# Fitting a helical minibinder to RecX

A surface that mixes aromatic rings with charged side chains poses a chemical problem: a binder must cover the oily parts without stranding the charges away from water. This site on the regulatory protein RecX from Candidatus Berkelbacteria is such a surface, and the binder is a helical protein of 87 residues. All structures here, and all gains, losses and ties, are computational estimates rather than measurements.

Target sequence: MRKKLKPLEYAFYLLKLRDRSIGEMEEKLCHREYLKEDISRTLAFLIEKDFLNDQRFAENFVRFKKTLKPVGKYYLQNKLMAKKIPKEIIDKVLRESGDQISEISEAVDRWLSHHKKLPKEKIYQNLARHLVARGFEWEKIRETIAEKIQMM

Starting binder: GELARRHLEEALRLIMMIKAAPNDPEKRRRLRTKLKALLFLAIGYGATREAIEAVLDQVRGNLFPDEAAKIIRQVRKYLNEVEAAAQ

Computed backbone of the complex, before any changes:
Amino acid sequence: MRKKLKPLEYAFYLLKLRDRSIGEMEEKLCHREYLKEDISRTLAFLIEKDFLNDQRFAENFVRFKKTLKPVGKYYLQNKLMAKKIPKEIIDKVLRESGDQISEISEAVDRWLSHHKKLPKEKIYQNLARHLVARGFEWEKIRETIAEKIQMM
Amino acid sequence: GELARRHLEEALRLIMMIKAAPNDPEKRRRLRTKLKALLFLAIGYGATREAIEAVLDQVRGNLFPDEAAKIIRQVRKYLNEVEAAAQ
């Protein structure tokens, strides 16, 4: 019995380490091989008592990622899907996080500050590739790079 | 019993950690979640109302008023539910 916590005890242990999405918590409980009925009851309790909330998780996740570095909506969408956040919550959170113009501009400025020696003709392709990898929308990338190159 | 007491002792340490982080709202939020989890566990392990209320007095005295009020309300509600279910 000391080796295996009750489902709720294990869930609270995980929450003491960091926030969890409902899907991540379910995955962790399944990996500990708790009975399905016990997992369902534990998740329902945690949701009812507001220990788990996918809307709050997604909002905090987006805010945290943006404080680390500029990232686009497709990057955030993919990471939230990996956390098993429902699609409708992902879409809502990403709409409410605002437009990406300032994020793309910051990403461009950071990238240019680290690549000052590149010839102007190589900037477009390399920067565009970088911004696509960061999950930014192609049309916004194209517009922003065009503006920045014109100003150079 | 023993498990309840240990969880309440950890809760008291978390209260002091929250007090020590006045300018870090994300850290305060994470610690408040841990604190609530510890209090819920202590209740489940049979902590007395007197012991829970003693810790809630420390929550009131050491957290920001809005943070304290929310935790106190939620913990008391759960304690009431557990006590009612025991009848």
């Amino acid at each position: 019995m000391r080796k295996k916590l009750k489902p709720l005890e294990y869930a609270f242990y995980l929450l003491k380490l960091r926030d969890r999405s409902i899907g991540e918590m379910e995955e962790k409980l399944c990996h500990r091989e708790y009975l399905k009925e016990d997992i369902s009851r534990t998740l329902a309790f945690l949701i009812e008592k507001d220990f788990l909330n996918d809307q709050r998780f997604a909002e905090n996740f987006v805010r945290f990622k943006k404080t680390l570095k500029p990232v686009g909506k497709y990057y955030l969408q993919n990471k939230l899907m990996a956390k098993k956040i429902p699609k409708e919550i992902i879409d809502k959170v990403l709409r409410e996080s605002g437009d990406q113009i300032s994020e793309i501009s910051e990403a461009v400025d950071r990238w240019l500050s680290h690549h000052k020696k590149l010839p102007k003709e190589k900037i477009y392709q390399n920067l565009a590739r970088h911004l696509v990898a960061r999950g930014f929308e192609w049309e916004k990338i194209r517009e922003t790079i065009a503006e920045k190159i014109q100003m150079m | 019993g023993e498990l309840a007491r240990r969880h309440l002792e950890e809760a008291l340490r978390l209260i002091m950690m929250i007090k020590a982080a006045p300018n870090d709202p994300e850290k305060r939020r994470r610690l408040r979640t841990k604190l609530k989890a510890l209090l819920f566990l202590a209740i489940g392990y049979g902590a007395t109302r007197e012991a829970i209320e003693a810790v809630l007095d420390q929550v009131r005295g050491n957290l920001f008023p809005d943070e304290a009020a929310k935790i106190i309300r939620q913990v008391r509600k759960y304690l009431n539910e557990v006590e009612a279910a025991a009848q």

The target presents the rings of Phe12, Phe45 and Phe51 among charged residues such as Glu9, Lys16, Asp19 and Lys49. The binder faces them mainly with helix 2, joined by helices 1 and 4. Each design is made from, and compared with, the best so far, called the parent.

## Helix 2 and the surface beneath it

The first design puts arginine in place of Thr33 and valine in place of Phe40, both on helix 2. Thr33 only grazes the target's Phe51, while Phe40 nestles against its Phe12, Phe45, Lys49 and Phe51. Predicted binding is far weaker, and no reliable bound arrangement emerges. Valine probably cannot fill the space of a ring, although the bulky arginine may share the blame.

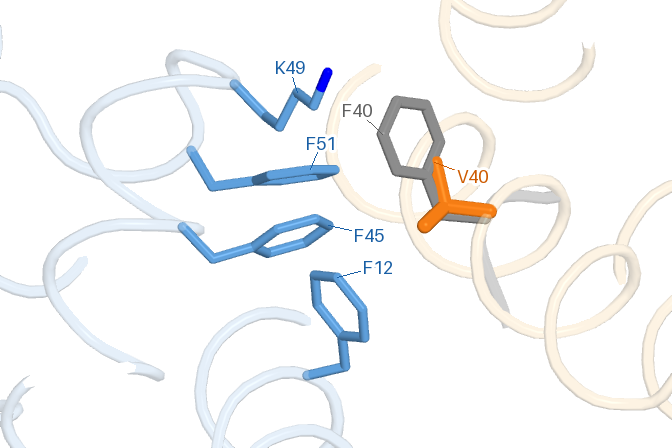
Valine in place of Phe40, overlaid on the parent's pose, with the old side chain gray, the new one orange, and target Phe12, Phe45, Lys49 and Phe51 blue. Only one of the repeated predictions is pictured each time, with dashes for its possible hydrogen bonds; the description keeps to bonds found in a majority of the models.

Next come aspartate in place of Glu10, on helix 1, and valine in place of Leu41, on helix 2. Glu10 forms a salt bridge with the target's Lys16, and Leu41 rests against its Glu9 and Phe12. The design underperforms badly in silico, and its placement is uncertain. Each edit preserves chemical character but changes length or shape, so either could spoil the fit.

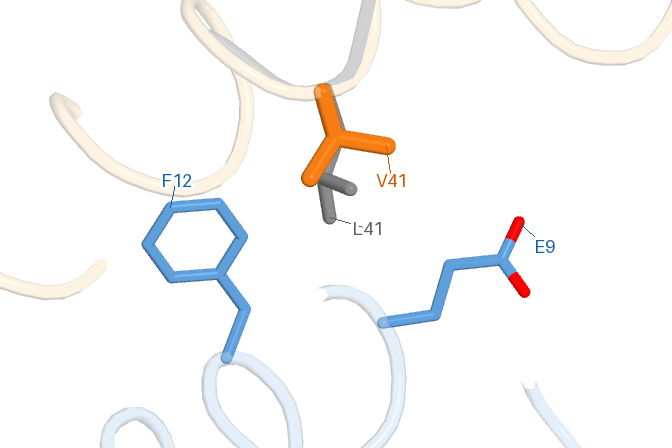
Valine in place of Leu41, overlaid on the parent's pose, with target Glu9 and Phe12.

Toward opposite ends of helix 2, another design has lysine in place of Arg29 and glutamine in place of Tyr45. Arg29 pairs with the target's Asp19, while Tyr45 lies against the target's Glu9 and hydrogen-bonds to it. Together the edits are expected to hurt. There is no dependable complex to inspect, but keeping a charge or a hydrogen-bond donor may not suffice when its reach and geometry change.

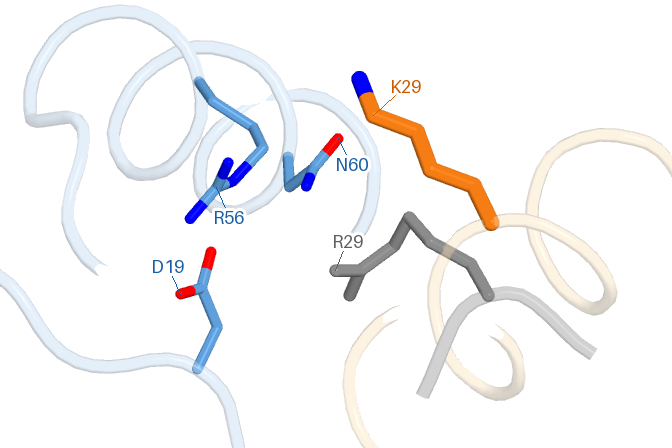
Lysine in place of Arg29, with target Asp19, Arg56 and Asn60.

Glutamate in place of Leu38 alters a helix 2 residue that leans on the target's Lys16. This design is predicted to bind far better. Glu38 keeps that packing and adds a salt bridge to the same lysine. Lysine is a hydrocarbon stalk with a positive tip, and glutamate plausibly satisfies both parts, where leucine suits only the stalk. Elsewhere, the binder's Glu81 now lies near the target's similarly charged Glu48. Glu38 is carried forward.

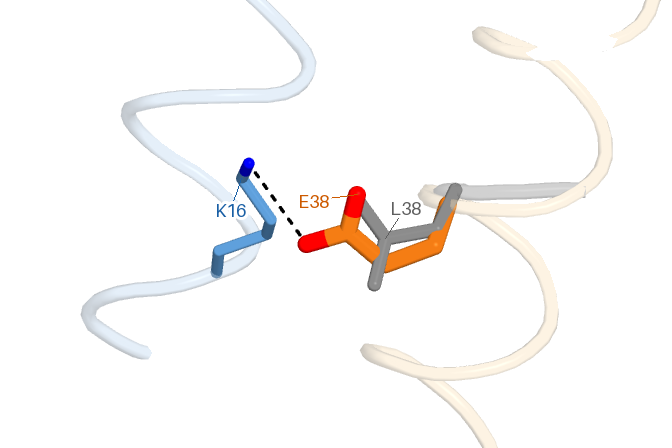
Glutamate in place of Leu38, with target Lys16.

On this new parent, methionine in place of Leu41 changes the side chain lying against the target's Glu9 and Phe12. The edit is predicted to impair binding severely, leaving no trustworthy bound structure. Being hydrophobic is apparently not enough here, and the longer chain may be hard to accommodate.

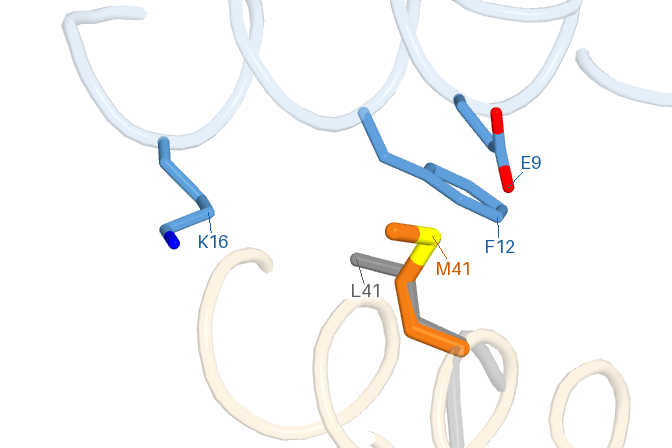
Methionine in place of Leu41, with target Glu9, Phe12 and Lys16.

The following design combines tyrosine in place of Phe40 with isoleucine in place of Leu41. Both old residues touch the target's Phe12, with Phe40 also reaching its Phe45, Lys49 and Phe51, and Leu41 its Glu9. Predicted binding is much weaker, and the binder cannot be placed with confidence. Tyrosine adds a hydroxyl, and isoleucine moves a branch next to the backbone. Either might crowd the interface, but this design alone cannot separate them.

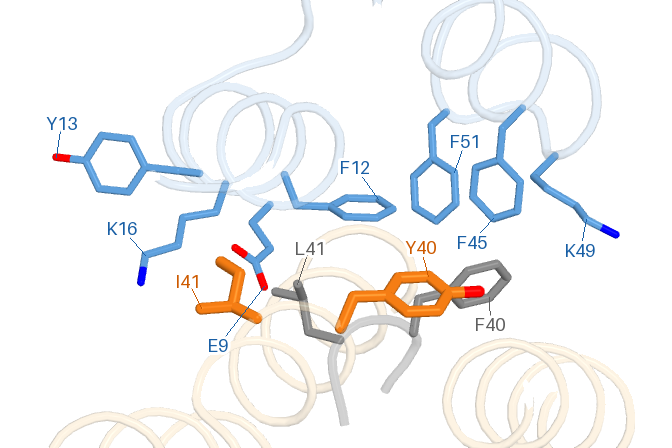
Tyrosine in place of Phe40 and isoleucine in place of Leu41, with target residues including Glu9, Phe12, Phe45 and Phe51.

## Around the target's Lys49 and Phe51

Valine in place of Ile15 is paired with arginine in place of Lys36. Ile15, on helix 1, has no lasting contact with the target. Lys36, on helix 2, hydrogen-bonds to the backbone of the target's Lys49 and lies against its Phe51. The design outperforms the parent in silico. Arg36 retains those contacts and also bonds to the backbone of the target's Asp50, while Val15 stays out of the interface. Arginine's broad tip can serve neighboring carbonyls where a helix gives way to a loop, a plausible explanation, though neither edit is tested alone. Both are carried forward.

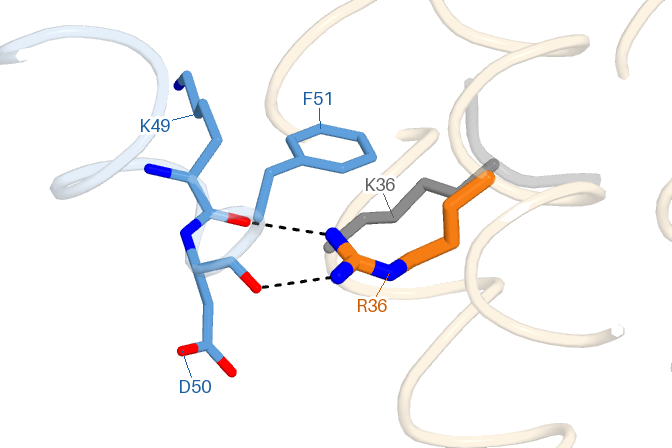
Arginine in place of Lys36, with target Lys49, Asp50 and Phe51.

Glutamate in place of Phe40 puts an acid where the ring meets the target's Lys49, Phe12, Phe45 and Phe51. The result is predicted to bind far worse and has no well-defined position on the target. The cost of burying a charge among rings probably outweighs any attraction to the lysine.

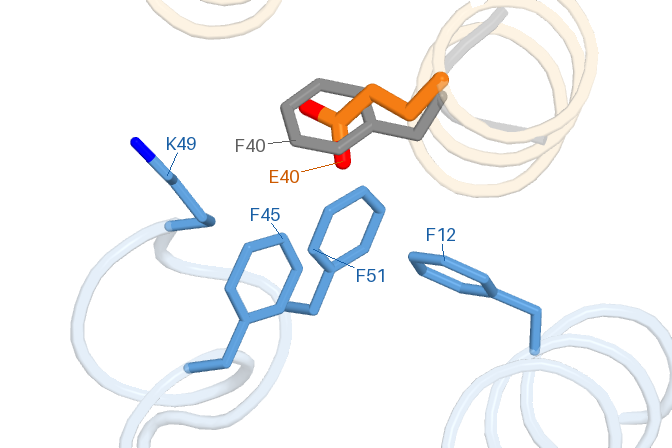
Glutamate in place of Phe40, overlaid on the parent's pose, with target Phe12, Phe45, Lys49 and Phe51.

On helix 4, tyrosine in place of Glu81 removes a charge that pairs with the target's Lys49 but also sits near its Glu48. This is expected to hurt considerably. Tyr81 finds no steady partner, and the binder's Phe40 loses touch with Lys49. New contacts from binder Glu26 to target Asn60, and from binder Arg29 to target Arg56, do not appear to compensate. The salt bridge may both attract the lysine and hold it against Phe40.

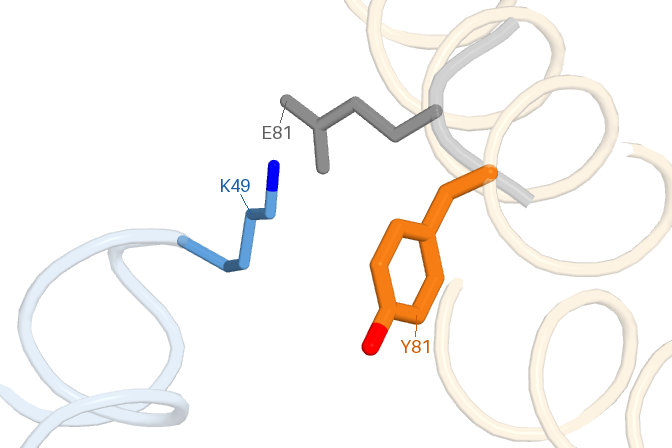
Tyrosine in place of Glu81, with target Lys49.

Isoleucine in place of Ala37 enlarges a helix 2 residue that touches only the target's Phe12. Predicted binding is stronger. Ile37 reaches the target's Leu15, Lys16 and Phe51 as well, suggesting that it fills hydrophobic space that alanine leaves empty. Meanwhile, binder Leu41 no longer touches target Glu9, and binder Arg29 approaches the positive charge of target Arg63. Ile37 joins the parent.

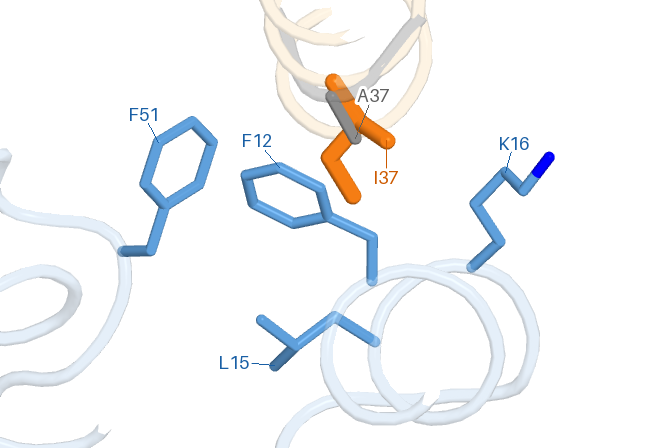
Isoleucine in place of Ala37, with target Phe12, Leu15, Lys16 and Phe51.

## Facing the target's Phe12

Glycine in place of Leu41 removes a side chain whose remaining partner is the target's Phe12. Predicted binding is essentially unchanged, and the parent keeps leucine. Gly41 makes no persistent contact, so this packing seems dispensable, perhaps because Ile37 now covers the same ring. The earlier designs edited at position 41 may suffer more from awkward bulk than from lost contact, though their parents lack Ile37, which limits the comparison.

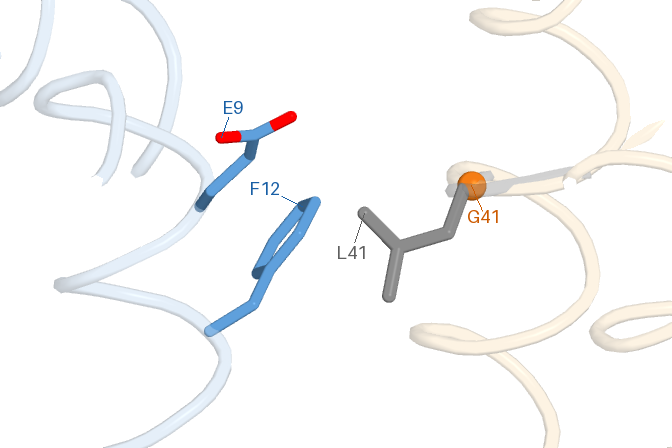
Glycine in place of Leu41, with target Glu9 and Phe12.

Next door, glycine in place of Phe40 removes the side chain lying among the target's Phe12, Phe45, Lys49 and Phe51. In silico, the design underperforms by a wide margin and yields no credible complex. Losing the ring probably leaves a cavity at the center of the interface.

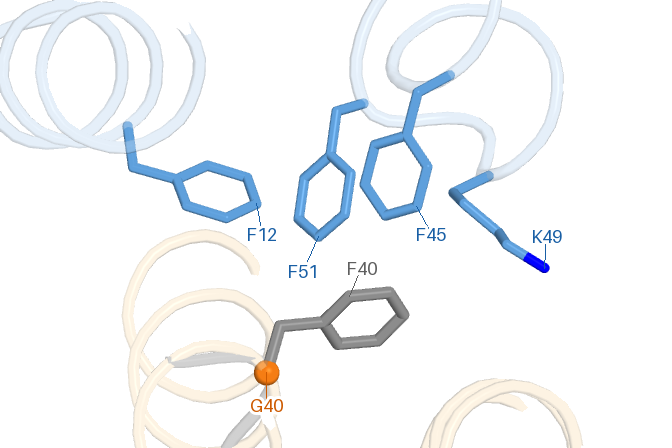
Glycine in place of Phe40, overlaid on the parent's pose, with target Phe12, Phe45, Lys49 and Phe51.

## From the outer surface to the target's Phe45

Lysine in place of Arg30 edits a helix 2 residue with no regular partner on the target. The design is predicted to bind about as well as the parent and is not adopted. Lys30 is equally unengaged, which probably explains the tie. The binder's Glu26 is no longer close to the target's Asp19, with no evident benefit from separating these negative charges.

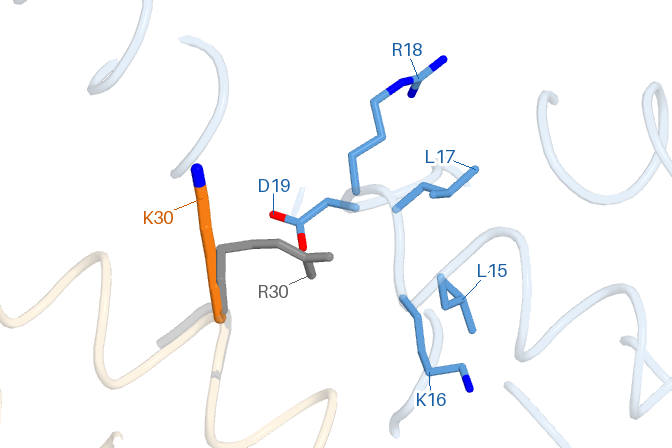
Lysine in place of Arg30, with target residues Leu15 through Asp19.

Serine in place of Gly1 alters the binder's amino terminus, which does not engage the target. The edit is expected neither to help nor to hurt, and glycine stays. Ser1 is presumably too distant to matter.

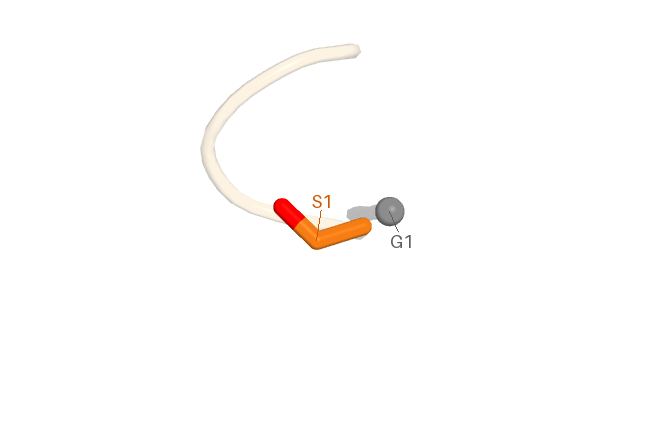
Serine in place of Gly1, with no target residue near enough to draw.

Isoleucine in place of Tyr78 replaces a helix 4 ring that rests on the target's Phe45. The design is predicted to bind worse. Ile78 holds no steady contact, probably because it is too short. Farther away, binder Arg29 parts from target Asn60 and Arg63, and binder Glu26 from target Asp19, hinting that the whole binder shifts.

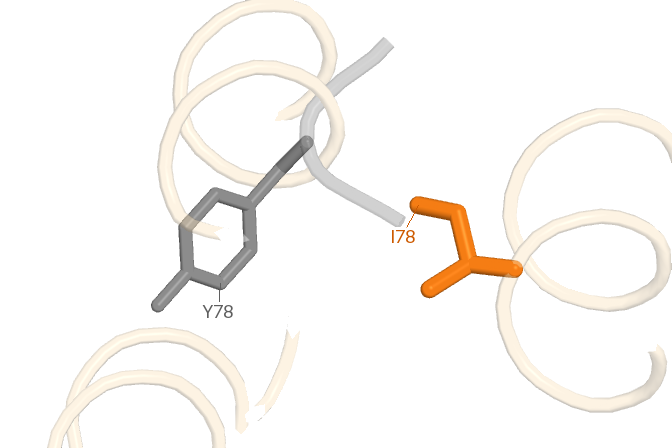
Isoleucine in place of Tyr78, with the parent overlaid on the new pose and no target residue near enough to draw.

On helix 1, serine in place of His7 shrinks a residue that lacks a consistent target contact. The design matches the parent in silico and is set aside. Ser7 also stays clear of the target, and added packing between binder Tyr45 and target Glu9 makes no apparent difference.

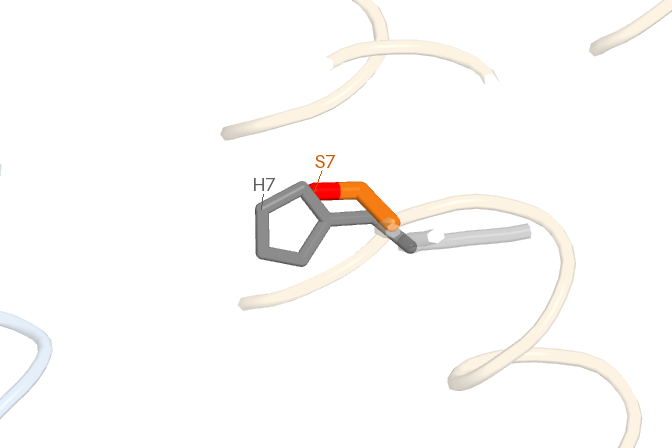
Serine in place of His7, with no target residue within drawing range.

Tyrosine in place of Phe40, now on its own, adds a hydroxyl to the ring that meets the target's Phe12, Phe45, Lys49 and Phe51. Predicted binding is about the same, so phenylalanine stays. Tyr40 keeps all these partners, suggesting that the ring is what matters. This points to isoleucine as the likelier problem in the earlier pairing, although the parents differ.

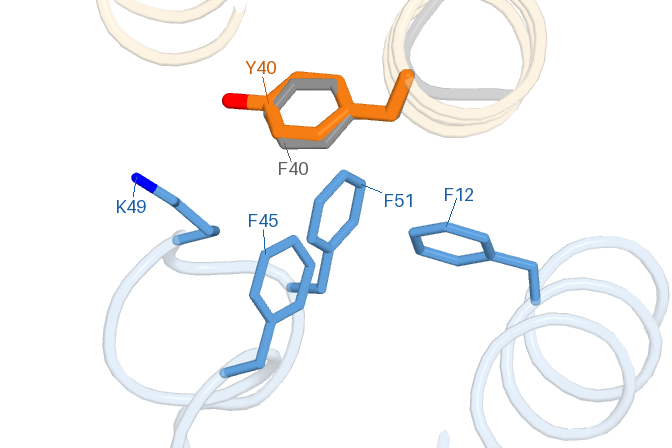
Tyrosine in place of Phe40, with target Phe12, Phe45, Lys49 and Phe51.

## The whole interface

The best design carries Val15, Arg36, Ile37 and Glu38, and is predicted to bind far better than the start.

Final binder: GELARRHLEEALRLVMMIKAAPNDPEKRRRLRTKLRIELFLAIGYGATREAIEAVLDQVRGNLFPDEAAKIIRQVRKYLNEVEAAAQ

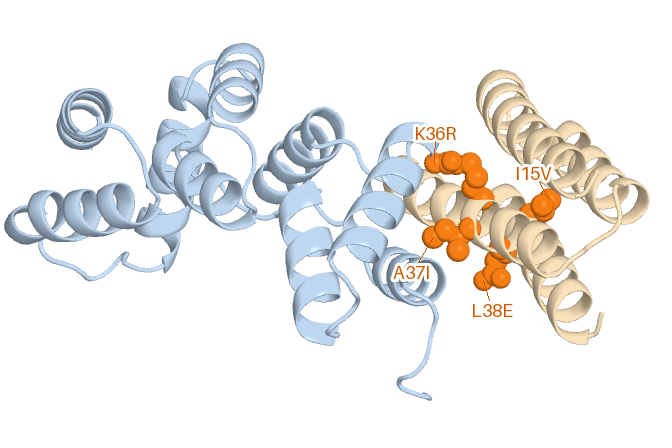
The final complex, with the target pale blue, the binder pale orange and side chains that differ from the start as orange spheres.

The predictions favor a hydrophobic center with well-matched polar edges. At the center, they favor phenylalanine or tyrosine at binder position 40, isoleucine over alanine at 37, and Tyr78 against the target's Phe45. At the edges, they favor glutamates at 38 and 81, paired with the target's Lys16 and Lys49. Arginine at 36 along the target's backbone, Arg29 beside its Asp19 and Tyr45 beside its Glu9 also look useful, though the evidence comes from paired edits. The binder's Lys70 forms a salt bridge with the target's Asp50 in the final model, but is untested.

Binder positions 1, 7 and 30 tolerate the edits tried, and position 41 accepts leucine or, with Ile37 present, glycine. The predictions argue against a small or acidic residue at 40, methionine and possibly valine or isoleucine at 41, and giving up the ring at 78 or the charge at 81.